Researcher: What surface of the target does this binder cover?

Modeller: A stretch of strands and loops on human Mucin-6 (MUC6), with a mix of hydrophobic and charged side chains. The structures and every change in binding are predictions, not measurements.

Researcher: The target sequence is: GHCSLEGGSFVTTFDARPYRFHGTCTYILLQSPQLPEDGALMAVYDKSGVSHSETSLVAVVYLSRQDKIVISQDEVVTNNGEAKWLPYKTRNITVFRQTSTHLQMATSFGLELVVQLRPIFQAYVTVGPQFRGQTRGLCGNFNGDTTDDFTTSMGIAEGTASLFVDSWRAGNCPAALERETDPCS

The starting minibinder, 85 residues long, is our first baseline: SMKRIRVWIIVEGDPEKILEASDKIMEIAEELGVSVMVYFREEDGKLTVVIWVEGDEEKVKEFVERVREILKELGAKVEVWEDEE

The predicted pose of the binder on its target:
Amino acid sequence: GHCSLEGGSFVTTFDARPYRFHGTCTYILLQSPQLPEDGALMAVYDKSGVSHSETSLVAVVYLSRQDKIVISQDEVVTNNGEAKWLPYKTRNITVFRQTSTHLQMATSFGLELVVQLRPIFQAYVTVGPQFRGQTRGLCGNFNGDTTDDFTTSMGIAEGTASLFVDSWRAGNCPAALERETDPCS
Amino acid sequence: SMKRIRVWIIVEGDPEKILEASDKIMEIAEELGVSVMVYFREEDGKLTVVIWVEGDEEKVKEFVERVREILKELGAKVEVWEDEE
């Protein structure tokens, strides 16, 4: 299964359902019982470009009981708040530079993350077949049916991306799009 | 204390009531200057809420005490885990 986070907040789910959203928060990309130690993959979005309504990916976070691995657009990798030299290895996770412009997080539990650092910060999530039908979050449920990929954190299938995405907020984030009243720069 | 700690608060209860409290929980985090993430987790069809918090030890402990009290008033079952480092 493949999920992609590209450009100006474009997402393609594990079931190949594309959508776009605008938000400035941390969102759950992927939860699954296949991720050990209560693991979750998250994406951080912030304002981009000249329009305050445009947002883009600025970091990807893997959080578990043992680790908080952050790969950010400033090309720094941290675990639990400490910068790490690459390649960086835990028991189940290795983060390494795949190319001059791409980092890879490989795991022993069937999750792979490739982060394009340049020219645009983008992320590509790959999960093994054991994840089929067992995922939640912005990457969808991986059940082969696109009609329920917009399932909220409460288990409600929505018809619009905005309600679906808002339900997967995981961070302390301002309602930036609703609170910004200054002229567009 | 100048020490930074991390705490997980695992909450079982009525998801709608816990969600209604999320704004107040976020306000407490902002007041205390701690970093917080609040999200749902599903296991075997059962929803739980995870509240991850990190910051200065004294501020995080105050956060946990205040949030635990709010959740107790909602009838939620609360389990707290602290980073062993």

Would you expect S35I to help it engage the target?

Modeller: No, it should hinder engagement. Binder Ser35, on strand 2, has no lasting target contact. The mutant cannot be placed reliably on the target, so contacts don't explain the decline.

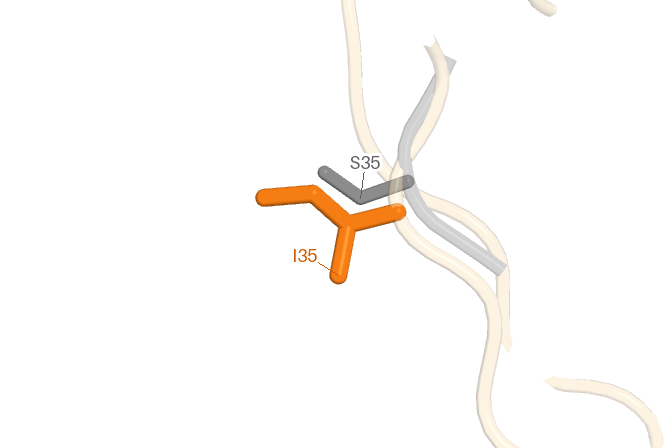
S35I, with the old side chain gray and the new one orange; target residues, otherwise blue, are too distant to be drawn. Here and below, any dashes link polar atoms that lie close in one sampled model; only those that persist from model to model count as bonds in the text.

Researcher: Would E42Y make a stronger or a weaker candidate?

Modeller: Far weaker, by prediction. Binder Glu42, on strand 2, lies against target Arg136 and forms a salt bridge with it. Tyrosine lacks the negative charge, a plausible cause, though the mutant's pose is too uncertain to confirm it.

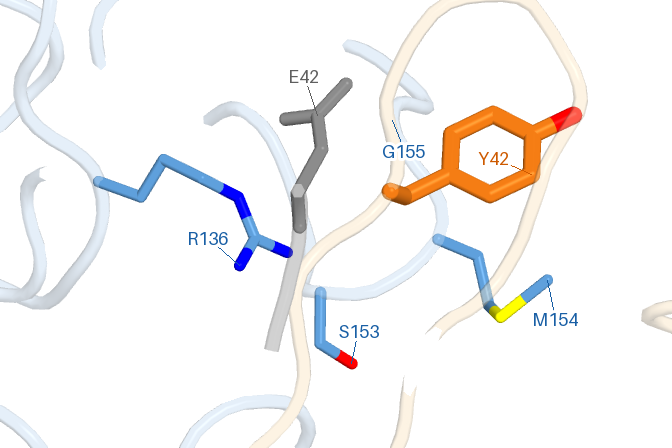
E42Y with target Arg136, Ser153, Met154 and Gly155.

Researcher: Say we put in S35E. Gain, loss, or no real change in binding?

Modeller: A predicted gain. Where serine had no partner, glutamate forms a salt bridge with target Lys68. Since isoleucine fares worse here, the benefit probably comes from charge rather than size. This mutant becomes the baseline.

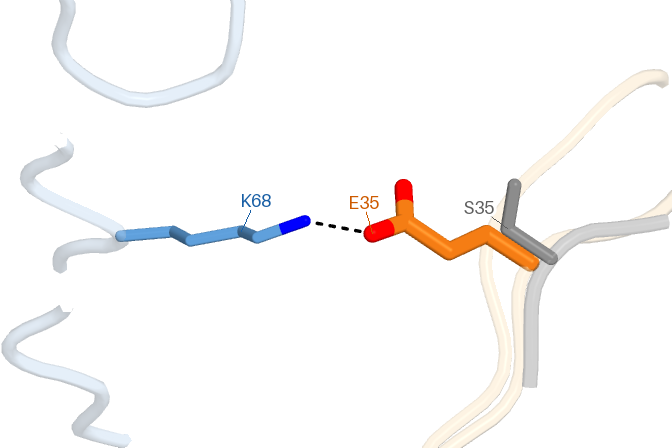
S35E with target Lys68.

Researcher: True or false: with W81Y, the binder no longer binds as well as the baseline.

Modeller: False; it is predicted to bind about as well. Tyrosine rests against target Arg65 from strand 4, as tryptophan did, so a smaller ring seems sufficient. Added contacts at binder Trp8 and Val36 bring no net advantage, and the baseline stays.

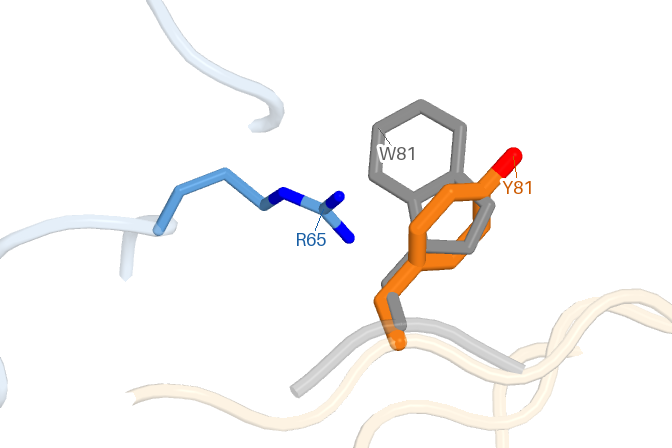
W81Y with target Arg65.

Researcher: Assume W81H were introduced. Is binding predicted to drop?

Modeller: No, it's predicted to stay level. Histidine only grazes target Arg65, suggesting that ring packing there contributes little. Elsewhere, binder Asp23 gains a salt bridge to target Arg169 while binder Arg41 loses its bridge to target Asp38. The substitution isn't kept.

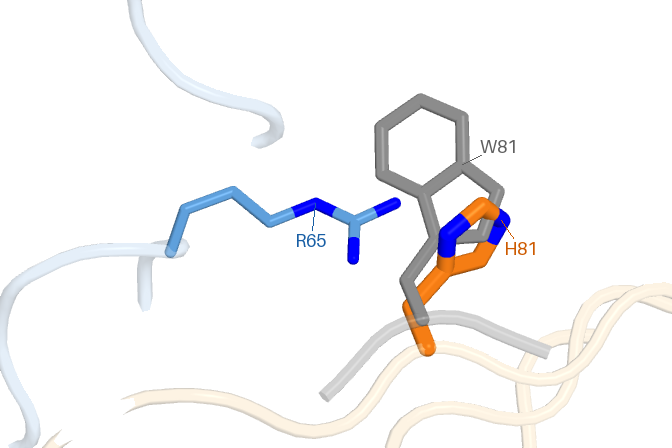
W81H with target Arg65.

Researcher: Should I expect V36Q to boost binding?

Modeller: No, expect a decline. Binder Val36, on strand 2, just brushes target Ala170 and Gly171, whereas glutamine hydrogen-bonds to target Asn172 through both backbone and side chain. Despite other new contacts, binder Met26, Met37 and Tyr39 lose their packing against target Gly171, Ala170 and Met42, respectively. Those losses may outweigh the gains, and Val36 stays.

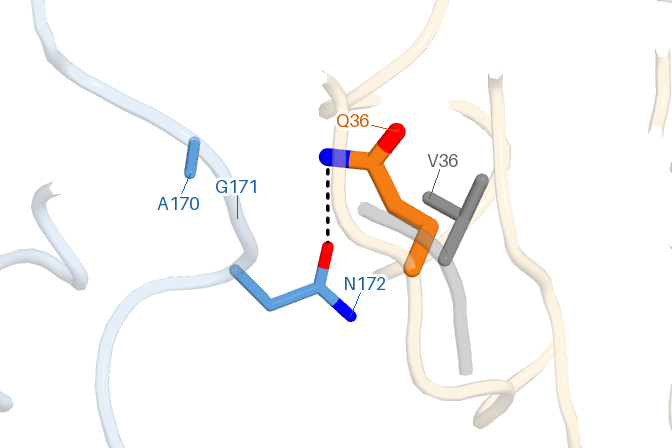
V36Q with target Ala170, Gly171 and Asn172.

Researcher: Would you expect W81D to help engagement?

Modeller: Yes, it should help. Aspartate replaces the ring's packing against target Arg65 with a salt bridge. With tryptophan, tyrosine and histidine all about equal, this arginine appears to reward an opposite charge more than an aromatic surface. Asp81 joins Glu35 in the baseline.

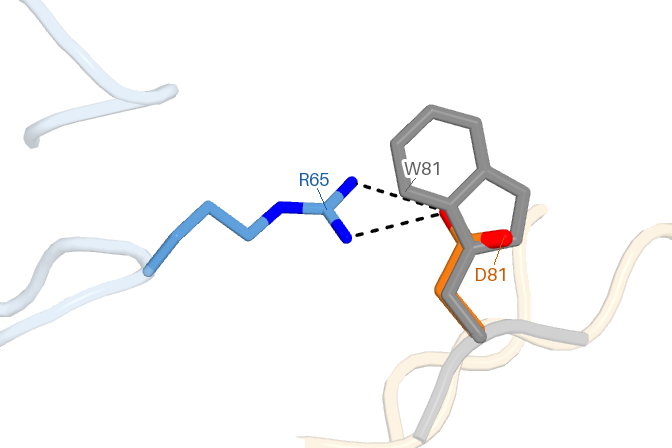
W81D with target Arg65.

Researcher: Is the M37I mutant a stronger or a weaker candidate?

Modeller: Weaker, the prediction suggests. Binder Met37, on strand 2, nestles against target Met42, Ala170 and Gly171, and isoleucine loses the Gly171 contact. Both are hydrophobic, but the shorter, beta-branched side chain may fit this patch less well. The baseline is unchanged.

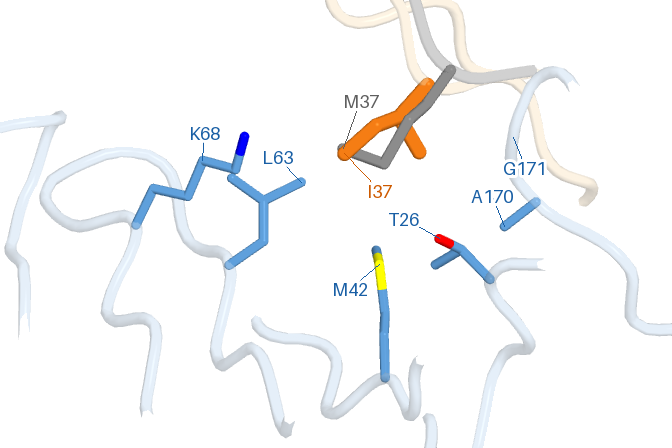
M37I with target residues including Met42, Ala170 and Gly171.

Researcher: Say we combine M37F and F40S. Gain, loss, or no real change?

Modeller: A large predicted gain. Binder Phe37 keeps target Met42 and trades Ala170 and Gly171 for Thr26, Leu63 and Lys68, whose nonpolar portions plausibly suit a broad ring.

Further along strand 2, Phe40 lay against target Ser153 and Met154. Serine gives up that packing and keeps the backbone hydrogen bond to target Gln31, while adding hydrogen bonds to target Arg136 and the Ser153 backbone. Both substitutions enter the baseline, and neither can be credited alone.

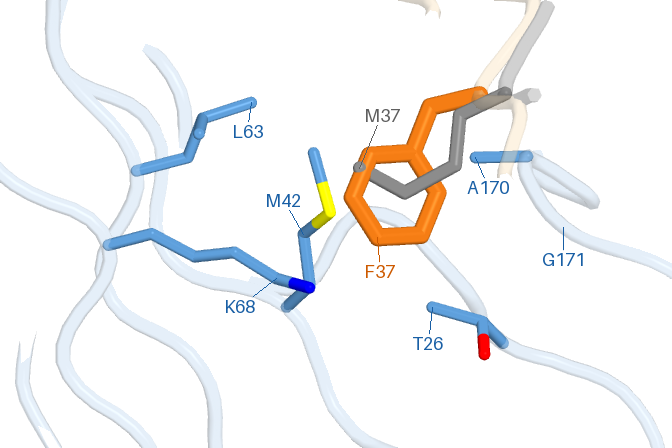
M37F with target residues including Thr26, Met42, Leu63 and Lys68.

Researcher: True or false: R6T with S40E binds less well than this baseline.

Modeller: True, it is predicted to bind far less well. On strand 1, threonine loses the hydrogen bond that Arg6 made to target Asn80. Binder Glu40 forms a salt bridge with target Arg136 and touches Ser153, but serine's hydrogen bonds vanish, including the backbone link to target Gln31. Binder Phe37 also parts from target Leu63 and Lys68.

A new charge pair apparently cannot repay that disruption. Either substitution could be responsible, and neither is kept.

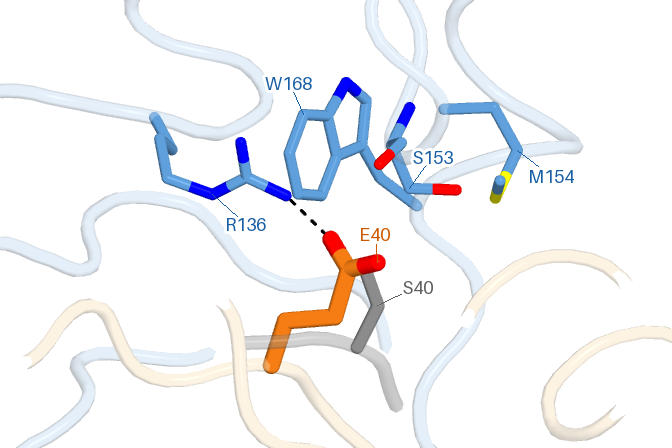
S40E with target Arg136, Ser153, Met154 and Trp168.

Researcher: Assume S40I and E85L were introduced. Is binding predicted to drop?

Modeller: No, it's predicted to hold steady. Binder Ile40 retains the backbone bond to target Gln31 and exchanges serine's other hydrogen bonds for packing against target Ser153 and Met154, perhaps an even trade. Binder position 85, in a loop, makes no persistent target contact as either residue. The baseline stands.

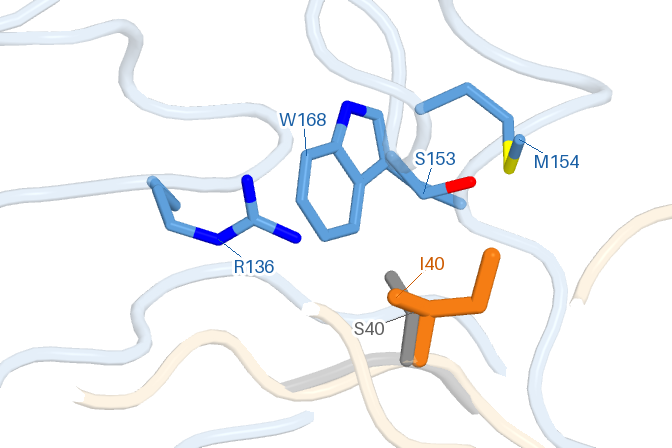
S40I with target Arg136, Ser153, Met154 and Trp168.

Researcher: Should I expect S40H with L47V to boost binding?

Modeller: No, expect a steep decline. Binder His40 keeps the Gln31 link and, like isoleucine, swaps the other hydrogen bonds for packing against target Ser153 and Met154. On strand 3, shortening Leu47 to valine removes its contact with that methionine. The lost hydrophobic contact may matter, or histidine's polar ring may fit poorly; this mutant cannot separate them. Both are dropped.

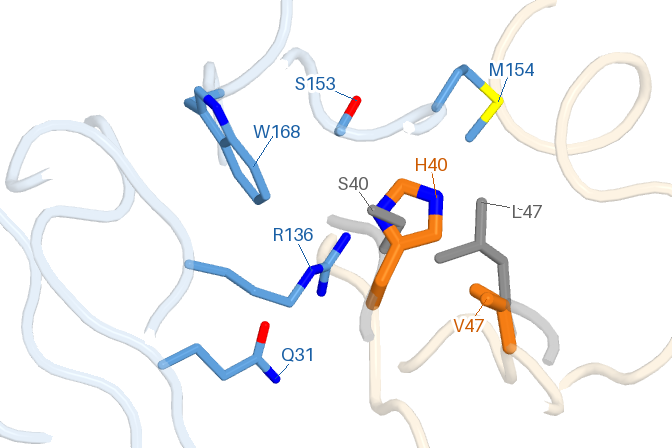
S40H and L47V with target Gln31, Arg136, Ser153, Met154 and Trp168.

Researcher: Would you expect I10D to help the binder engage?

Modeller: No, predicted engagement seems unaffected. Binder Ile10, on strand 1, hardly reaches target Arg65, while aspartate forms a salt bridge with it. Binder Asp81 already pairs with that arginine, so another acid may be redundant. Ile10 stays.

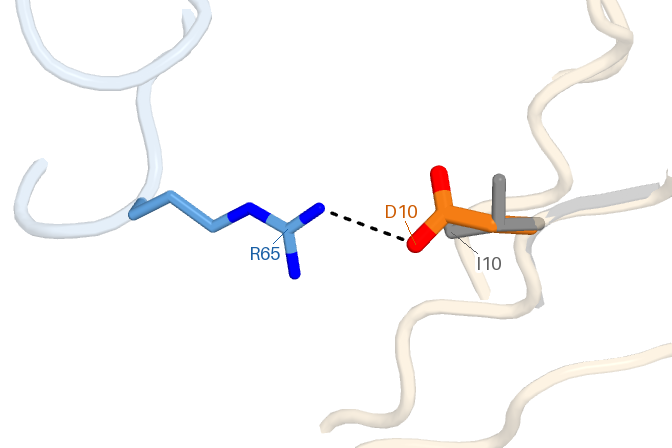
I10D with target Arg65.

Researcher: Would W8Y give a stronger or a weaker candidate?

Modeller: Weaker, as modelled. Binder Trp8, on strand 1, spreads across target Leu63, Ser64 and Arg65. Tyrosine keeps Arg65 and hydrogen-bonds to the Ser64 backbone, but loses Leu63. Binder Tyr39 also leaves target Met42 and Ala170. New contacts near the binder's C-terminus apparently don't make up for the lost hydrophobic coverage, and Trp8 remains.

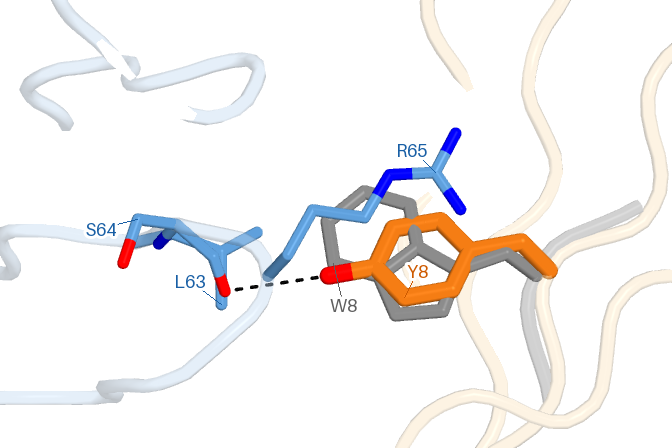
W8Y with target Leu63, Ser64 and Arg65.

Researcher: Which design is best overall?

Modeller: The one carrying S35E, M37F, F40S and W81D. It is predicted to bind far better than the start, with a confidently modelled interface.

Its sequence is: SMKRIRVWIIVEGDPEKILEASDKIMEIAEELGVEVFVYSREEDGKLTVVIWVEGDEEKVKEFVERVREILKELGAKVEVDEDEE

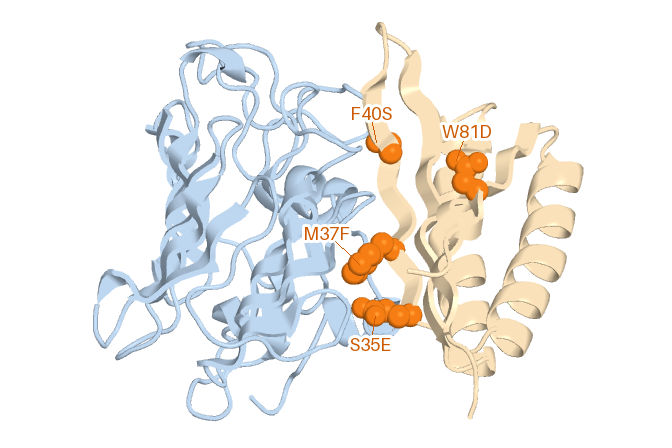
The final complex, with the target pale blue, the binder pale orange and side chains that differ from the start as orange spheres.

Researcher: What does this target want from a binder?

Modeller: The predictions favor an interface built around binder strand 2, whose backbone hydrogen-bonds to target Ala170 and Gln31. They favor acids at binder positions 35 and 81, facing target Lys68 and Arg65, and keeping Glu42 beside target Arg136.

The hydrophobic patch around target Met42 and Leu63 appears to suit large aromatics: binder Trp8, Phe37, Tyr39 and Trp52, although the last two are untested and Phe37's gain is shared with Ser40. Position 40 seems to accept either serine's hydrogen bonding or isoleucine's packing.

The predictions disfavor isoleucine at binder positions 35 or 37, glutamine at 36, and tyrosine at 8 or 42. On the less certain evidence of paired substitutions, they also favor keeping Arg6 and Leu47 and avoiding glutamate or histidine at 40. A new polar contact looks most useful when it reaches an unpaired target charge and leaves the surrounding packing intact.